# Nanobody mutations against Methanobrevibacter Cas2

Target, the CRISPR-associated endoribonuclease Cas2 from Methanobrevibacter: MYMIASLDCRFKTNQNNIENVLQHYGLRKIQSSLYAGDLSNGERKDLSENISKITRENDSVVIIPICENCYSKKLTAGREMKFKNDLYRVY

Starting nanobody, numbered sequentially along the chain: QVQLVETGGGLVQAGGSLRLSCATSGFTVSDNLLGWYRQAPGKERELVASIGTGDSLRYADSVKGRFTISRDNAKNTISLEMNSLKPDDTAVYYCNIFDLERRRAANWGQGTQVTVSS

Predicted complex (target, then binder):
Amino acid sequence: MYMIASLDCRFKTNQNNIENVLQHYGLRKIQSSLYAGDLSNGERKDLSENISKITRENDSVVIIPICENCYSKKLTAGREMKFKNDLYRVY
Amino acid sequence: QVQLVETGGGLVQAGGSLRLSCATSGFTVSDNLLGWYRQAPGKERELVASIGTGDSLRYADSVKGRFTISRDNAKNTISLEMNSLKPDDTAVYYCNIFDLERRRAANWGQGTQVTVSS
Repeated sequence: MYMIASLDCRFKTNQNNIENVLQHYGLRKIQSSLYAGDLSNGERKDLSENISKITRENDSVVIIPICENCYSKKLTAGREMKFKNDLYRVY
Repeated sequence: QVQLVETGGGLVQAGGSLRLSCATSGFTVSDNLLGWYRQAPGKERELVASIGTGDSLRYADSVKGRFTISRDNAKNTISLEMNSLKPDDTAVYYCNIFDLERRRAANWGQGTQVTVSS
């Protein structure tokens, strides 16, 4: 399942910690506070638990599943972003 | 400050094998998030393999079936066994640990260079 994660953290150290966890699950930064990647159902549950452990009360993290067709229809403007359709596979 | 030390890199012919090792002080490898990453010149650092909580494993598609990540709780080390190496595997390899209880990652180490010649 392709996932989009958006972060809004009060402190940079909290944001860095959340970013490190997202990267561990193979999500890639596509904008300054926006991450994307493919997760299995098991990885989604694991990520959700671990993000909850490290999120503080003034942090906001939204993780949304999105179908690949829906994601491929995204609109972009401005600075060119390197969007890859490379998806990490769970073995 | 926590130190990560990557070793085991080198020059190898295509089709060859290497075993990378990561030693850590100040972090335990049990019950934490563990990973191997790599960065080729001109590219962003990418995840190669990871161990999640509950020992779930993840590998990049480019290394599927060729690389194996493992940990040794007694020695407090993380390893990456790399087989059937290709020139595209040439990069600096880094390990990383995220400590969930302390809410912090180790600082990136210097990494270990892997060069695969054709």

All structures and effects here come from comparing computed predictions, not from measurements.

1. The first mutant changes the nanobody's L to G at position 33 in CDR1 and F to V at position 98 in CDR3. L33 packs against target V21, H24 and Y25, and F98 against target N17, N20, V21 and I54. The modelled interaction gets much weaker, with no reliable pose, so the starting design remains the template for further mutations. Shrinking both side chains probably leaves the helix around target V21 poorly covered.

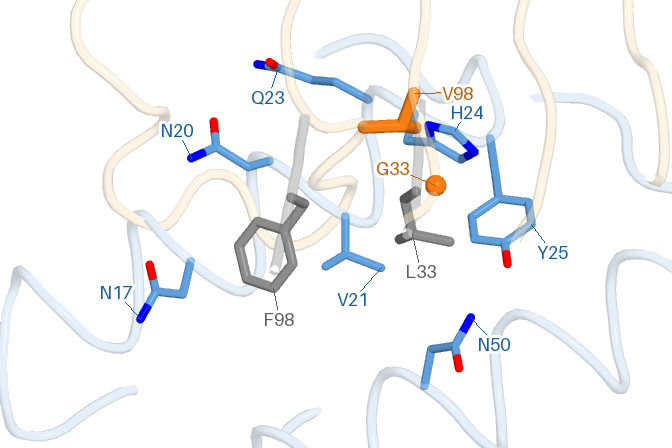
L33G and F98V overlaid on the template's pose near target V21 and H24, with old side chains gray, new ones orange and target residues blue. The close-ups each come from a single predicted structure, whose polar contacts are dashed; the discussion ignores those that don't recur across predictions.

2. This mutant combines L to T at position 33, G to L at position 35 and R to S at position 104. L33 covers target V21, H24 and Y25, while G35 only grazes target H24 and R104 target N17. The set is predicted to be very harmful and gives no trustworthy pose. A leucine replacing glycine may crowd target H24, though the mutations cannot be separated.

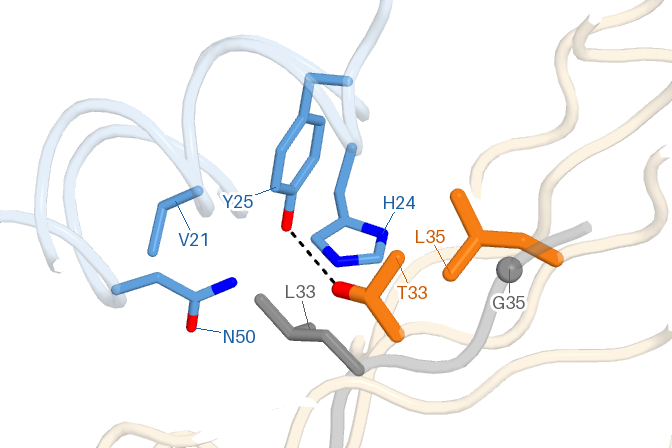
L33T and G35L near target V21, H24 and Y25.

3. The mutations are L to S at position 33 and F to N at position 98, replacing the two hydrophobic residues that share target V21. The pair is predicted to be harmless but no improvement, and the template stays. S33 hydrogen-bonds to target H24, and N98 to target N17 and H24 while still touching V21. Framework Y37 and L47 also gain contacts with target H24. New polar bonds seem to offset the lost packing, so neither large side chain is indispensable.

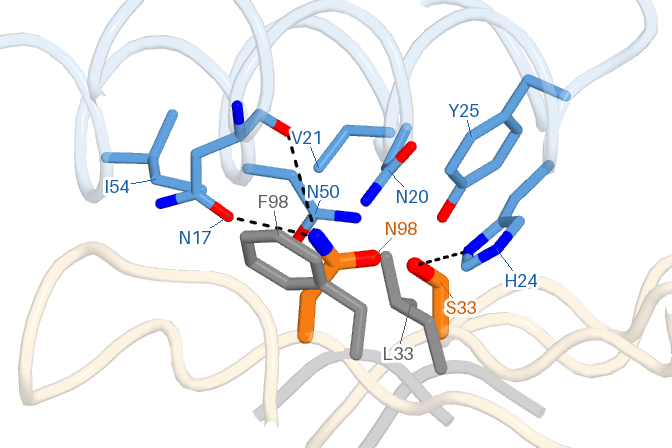
L33S and F98N near target N17, V21 and H24.

4. Here L goes to F at position 34, and S to N at position 50 in CDR2. L34 hardly reaches target H24, whereas S50 packs against it and hydrogen-bonds to its backbone. The modelled interaction weakens and the pose becomes uncertain. Both replacements are larger, and there may be little room beside this histidine.

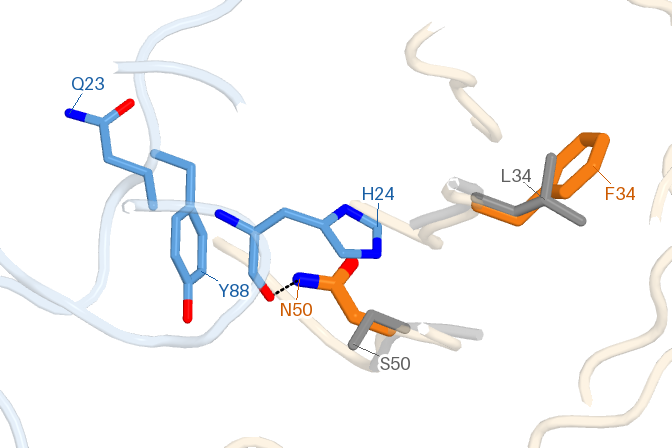
L34F and S50N near target Q23 and H24.

5. This mutant carries L to S at position 33, L to N at position 34 and R to M at position 58. L33 and, faintly, L34 touch target H24. R58 in CDR2 packs on target Y25, hydrogen-bonds to the backbones of Y25 and D38, and forms a salt bridge with E43. Predicted binding drops sharply, leaving no dependable pose. Methionine cannot replace arginine's polar bonds, and asparagine at 34 may disturb the nanobody's core.

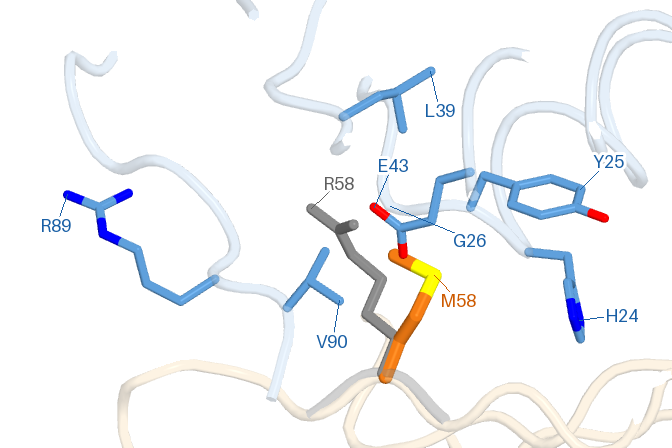
R58M overlaid on the template's pose near target Y25 and E43.

6. The changes are L to V at position 33, which rests on target V21, H24 and Y25, and T to Y at position 53, which hydrogen-bonds to target D46 and N50. They are predicted to do great harm, and no convincing pose emerges. Tyrosine may be too long for the place where threonine's hydroxyl meets the target helix.

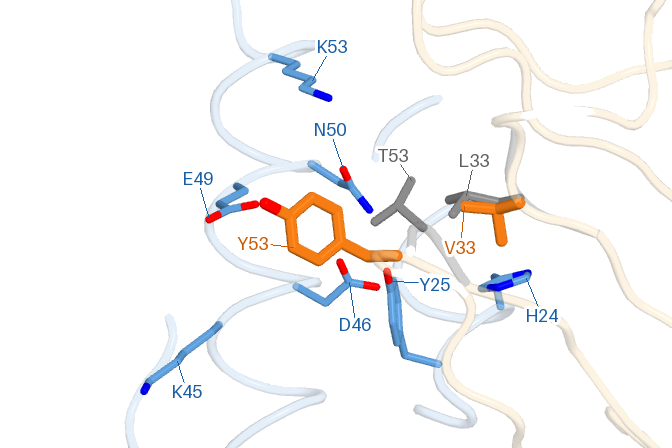
L33V and T53Y overlaid on the template's pose near target Y25, D46 and N50.

7. This mutant has L to F at position 34, F to K at position 98 and L to I at position 100. L34 skims target H24, F98 packs around target V21 and I54, and L100 lies against target N50. The modelled interaction is far weaker and has no settled geometry. Burying lysine's charge beside hydrophobic residues could be costly, but the other mutations may contribute.

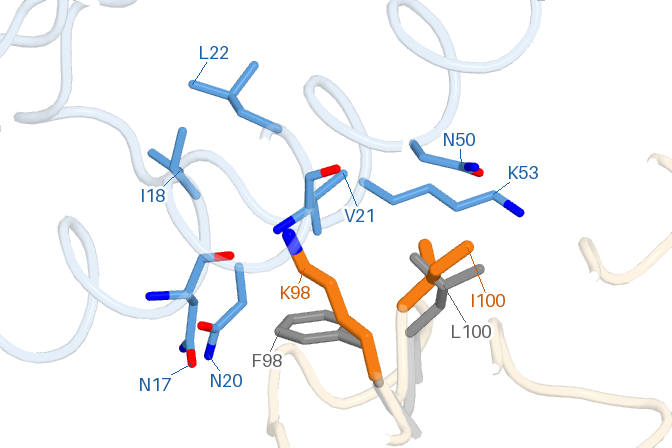
F98K and L100I overlaid on the template's pose near target N17, V21 and N50.

8. Next come L to I at position 34, at the fringe of target H24, and L to A at position 100, which packs on target N50. The pair is predicted to be harmful. I34 stays just as marginal, while A100 only brushes target N50 and I54. The lost packing at position 100 is the likelier cause.

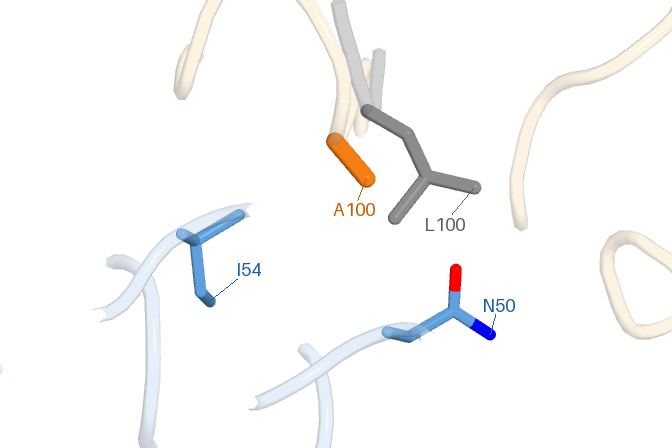
L100A near target N50 and I54.

9. The mutations are L to A at position 33, L to Q at position 100 and R to F at position 103. L33 packs around target H24, and L100 on target N50. R103 in CDR3 bonds through its backbone to target N17, hydrogen-bonds to the backbone of K53 and packs on I54, close to the like-charged R56. The modelled interaction gets much weaker, without a credible pose. Any relief of charge repulsion apparently fails to cover the other losses.

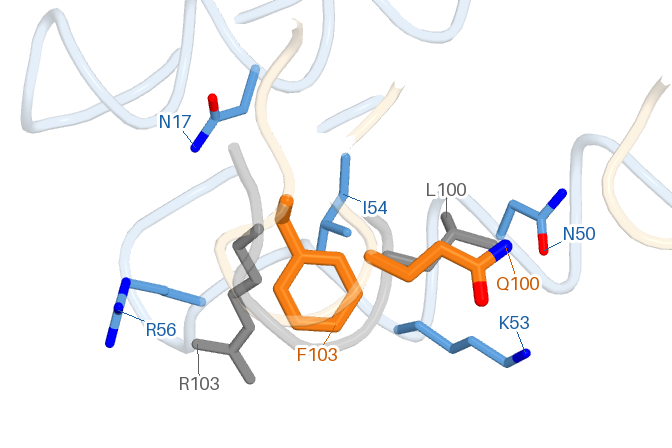
L100Q and R103F overlaid on the template's pose near target N50, K53 and R56.

10. This mutant pairs L to T at position 33, beside target V21, H24 and Y25, with R to W at position 103, beside target N17, K53 and I54. A large loss of binding is predicted, and the pose is unresolved. Threonine offers less hydrophobic surface, and the rigid tryptophan may not reach the backbone of target K53 as arginine does.

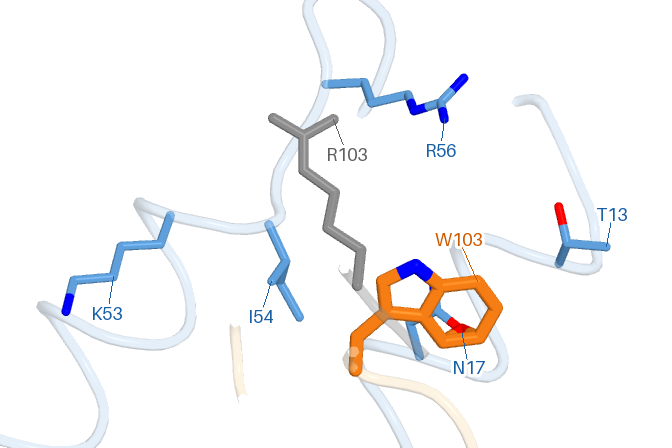
R103W near target K53, I54 and R56.

11. The changes are G to N at position 52 and S to K at position 56 in CDR2, plus R to H at position 104. The old residues make only glancing contact: G52 with target Y25 and D46, S56 with D46, and R104 with N17. The modelled interaction gets much stronger, and this mutant becomes the template. N52 hydrogen-bonds to the backbone of target H24 and packs on H24 and Y25. K56 packs on target G42 and forms a salt bridge with D46, and T53 gains a hydrogen bond to target Y25. H104 packs on target K53 and I54, while R103 loses its hydrogen bonds and packing. Filling underused positions with complementary groups probably explains the gain, though no single mutation can be credited.

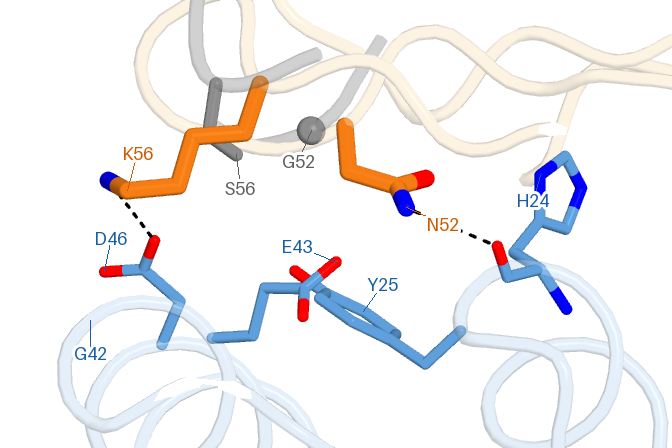
G52N and S56K near target H24, Y25 and D46.

12. On this template, F goes to N at position 98 and E to Q at position 101. F98 packs on target N17, N20, V21 and I54, and E101 has no steady contact. The pair is predicted to be helpful, and both mutations are carried forward. The pose shifts: N98 hydrogen-bonds to target N17 and N20, Q101 just reaches target K53, and R103 returns to target N17 and I54, while some packing on target H24 is lost. An amide plausibly suits the two target asparagines, although the charge removed at 101 may also matter.

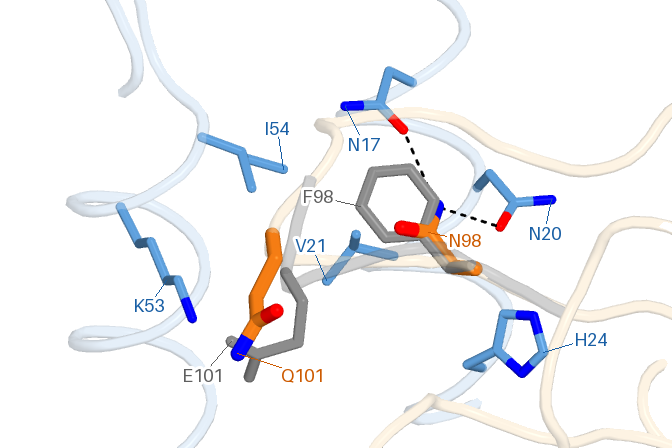
F98N and E101Q near target N17, N20 and K53.

13. This mutant takes S to N at position 50, which bonds to the backbone of target H24, and N to L at position 98, which bonds to target N17 and N20. The predicted interaction is much weaker. In a shifted pose, the nanobody's N50 keeps the backbone bond, and L98 packs on target N20, V21 and H24 without hydrogen bonding. L33 loses target V21 and Y25, and N52 trades the backbone of target H24 for its side chain. The added packing seems a poor exchange for the earlier bonds and fit.

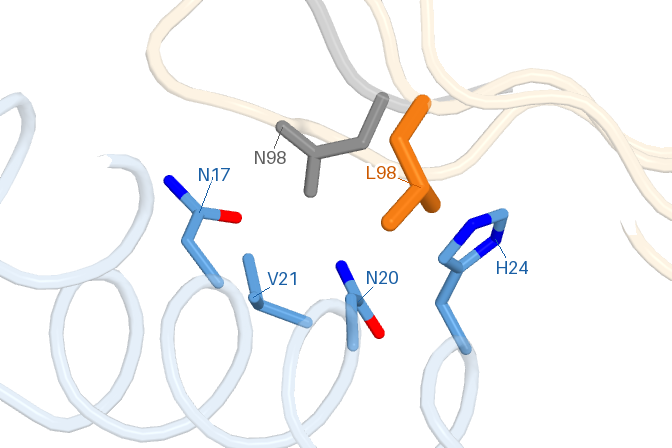
N98L near target N17, N20, V21 and H24.

14. The mutations are S to Y at position 50, R to I at position 58 and I to L at position 97. S50 bonds to the backbone of target H24, R58 holds target Y25, G26, D38 and E43, and I97 grazes target N20 and H24. The combination is predicted to be severely harmful, with no reliable pose. Tyrosine may crowd target H24, and isoleucine cannot form a salt bridge.

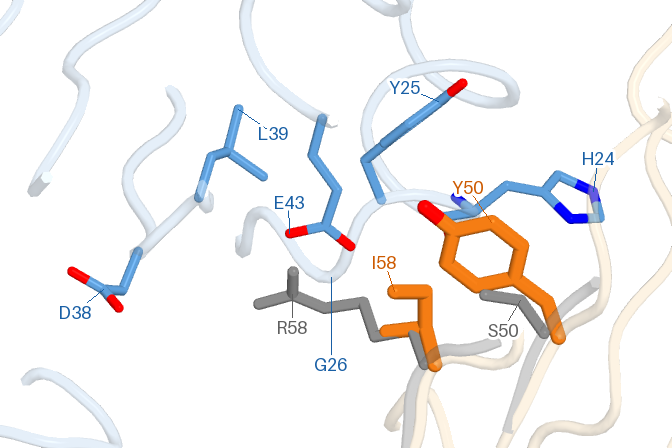
S50Y and R58I overlaid on the template's pose near target H24, Y25 and E43.

15. Here the changes are L to Y at position 33, N to H at position 52 and K to R at position 56. L33 and N52 both contact target H24 and Y25, and K56 pairs with target D46. The modelled interaction weakens greatly and no clear pose remains. Arginine keeps the charge, so crowding by the two new rings is the more natural suspect.

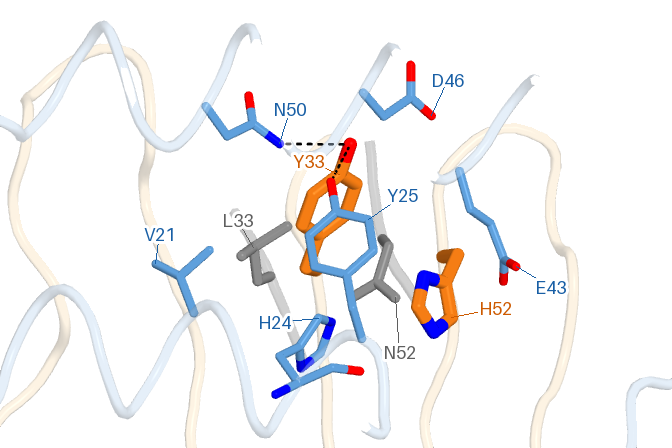
L33Y and N52H near target H24 and Y25.

16. This mutant has N to P at position 96 and H to Y at position 104. In the template, N96 hydrogen-bonds to target N20, and H104 now only skims target N17. Predicted binding falls steeply, and the placement is uncertain. Proline removes the side-chain amide and may distort the base of CDR3.

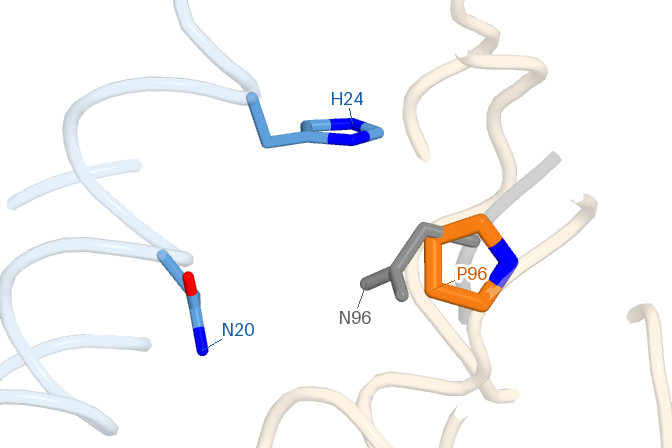
N96P near target N20 and H24.

17. The changes are R to N at position 58, I to D at position 97 and R to L at position 103. R58 bonds to target Y25, D38 and E43, I97 is marginal to target N20 and H24, and R103 contacts target N17, K53 and I54. The set is predicted to be very harmful and yields no firm pose. Losing both arginines probably loosens two separate parts of the interface.

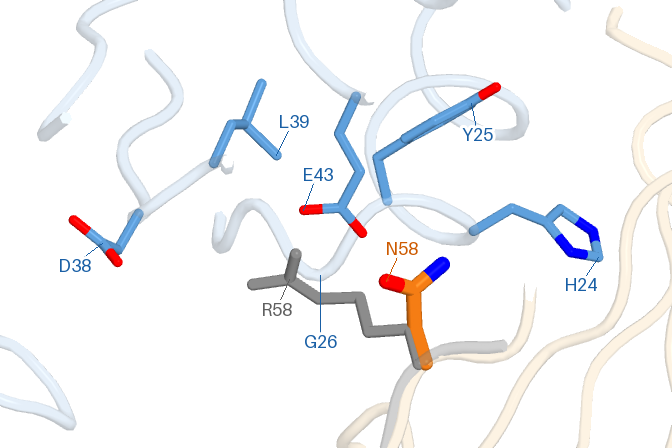
R58N overlaid on the template's pose near target Y25, D38 and E43.

The best design is mutant 12, which carries G52N, S56K, F98N, E101Q and R104H. Its interface is confidently modelled, and it is predicted to bind much more strongly than the start.

Final nanobody: QVQLVETGGGLVQAGGSLRLSCATSGFTVSDNLLGWYRQAPGKERELVASINTGDKLRYADSVKGRFTISRDNAKNTISLEMNSLKPDDTAVYYCNINDLQRRHAANWGQGTQVTVSS

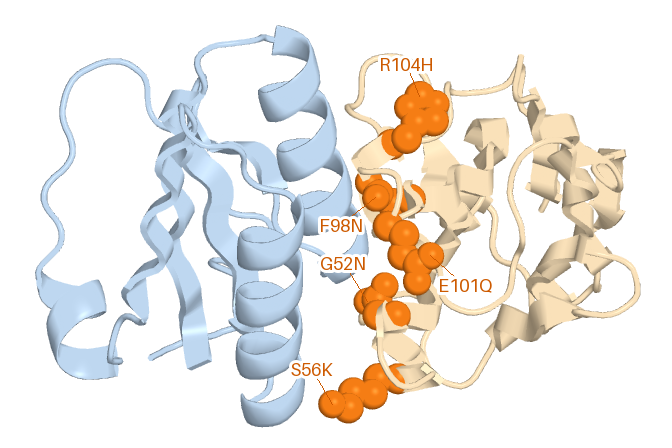
The whole final complex, with the target pale blue, the nanobody pale orange and side chains that differ from the start as orange spheres.

The predictions favor a close, largely polar fit around target H24 and Y25. Nanobody Y37, S50 and N52 hydrogen-bond to the backbone of H24, while L33 supplies packing and T53 bonds to target Y25 and N50. They also favor long, positive side chains facing the target's acidic residues, with R58 reaching E43 and K56 reaching D46. In CDR3, they favor asparagines at 96 and 98 facing target N17 and N20, leucine at 100 against target N50, and arginine at 103 along target K53 and I54, despite the nearby R56.

The predictions argue against added bulk at nanobody positions 33 to 35, 50 and 53, replacing R58 or R103 with neutral residues, proline at 96, and lysine or aliphatic residues at 98. Every mutant changes several residues at once, so these preferences are inferences from combinations.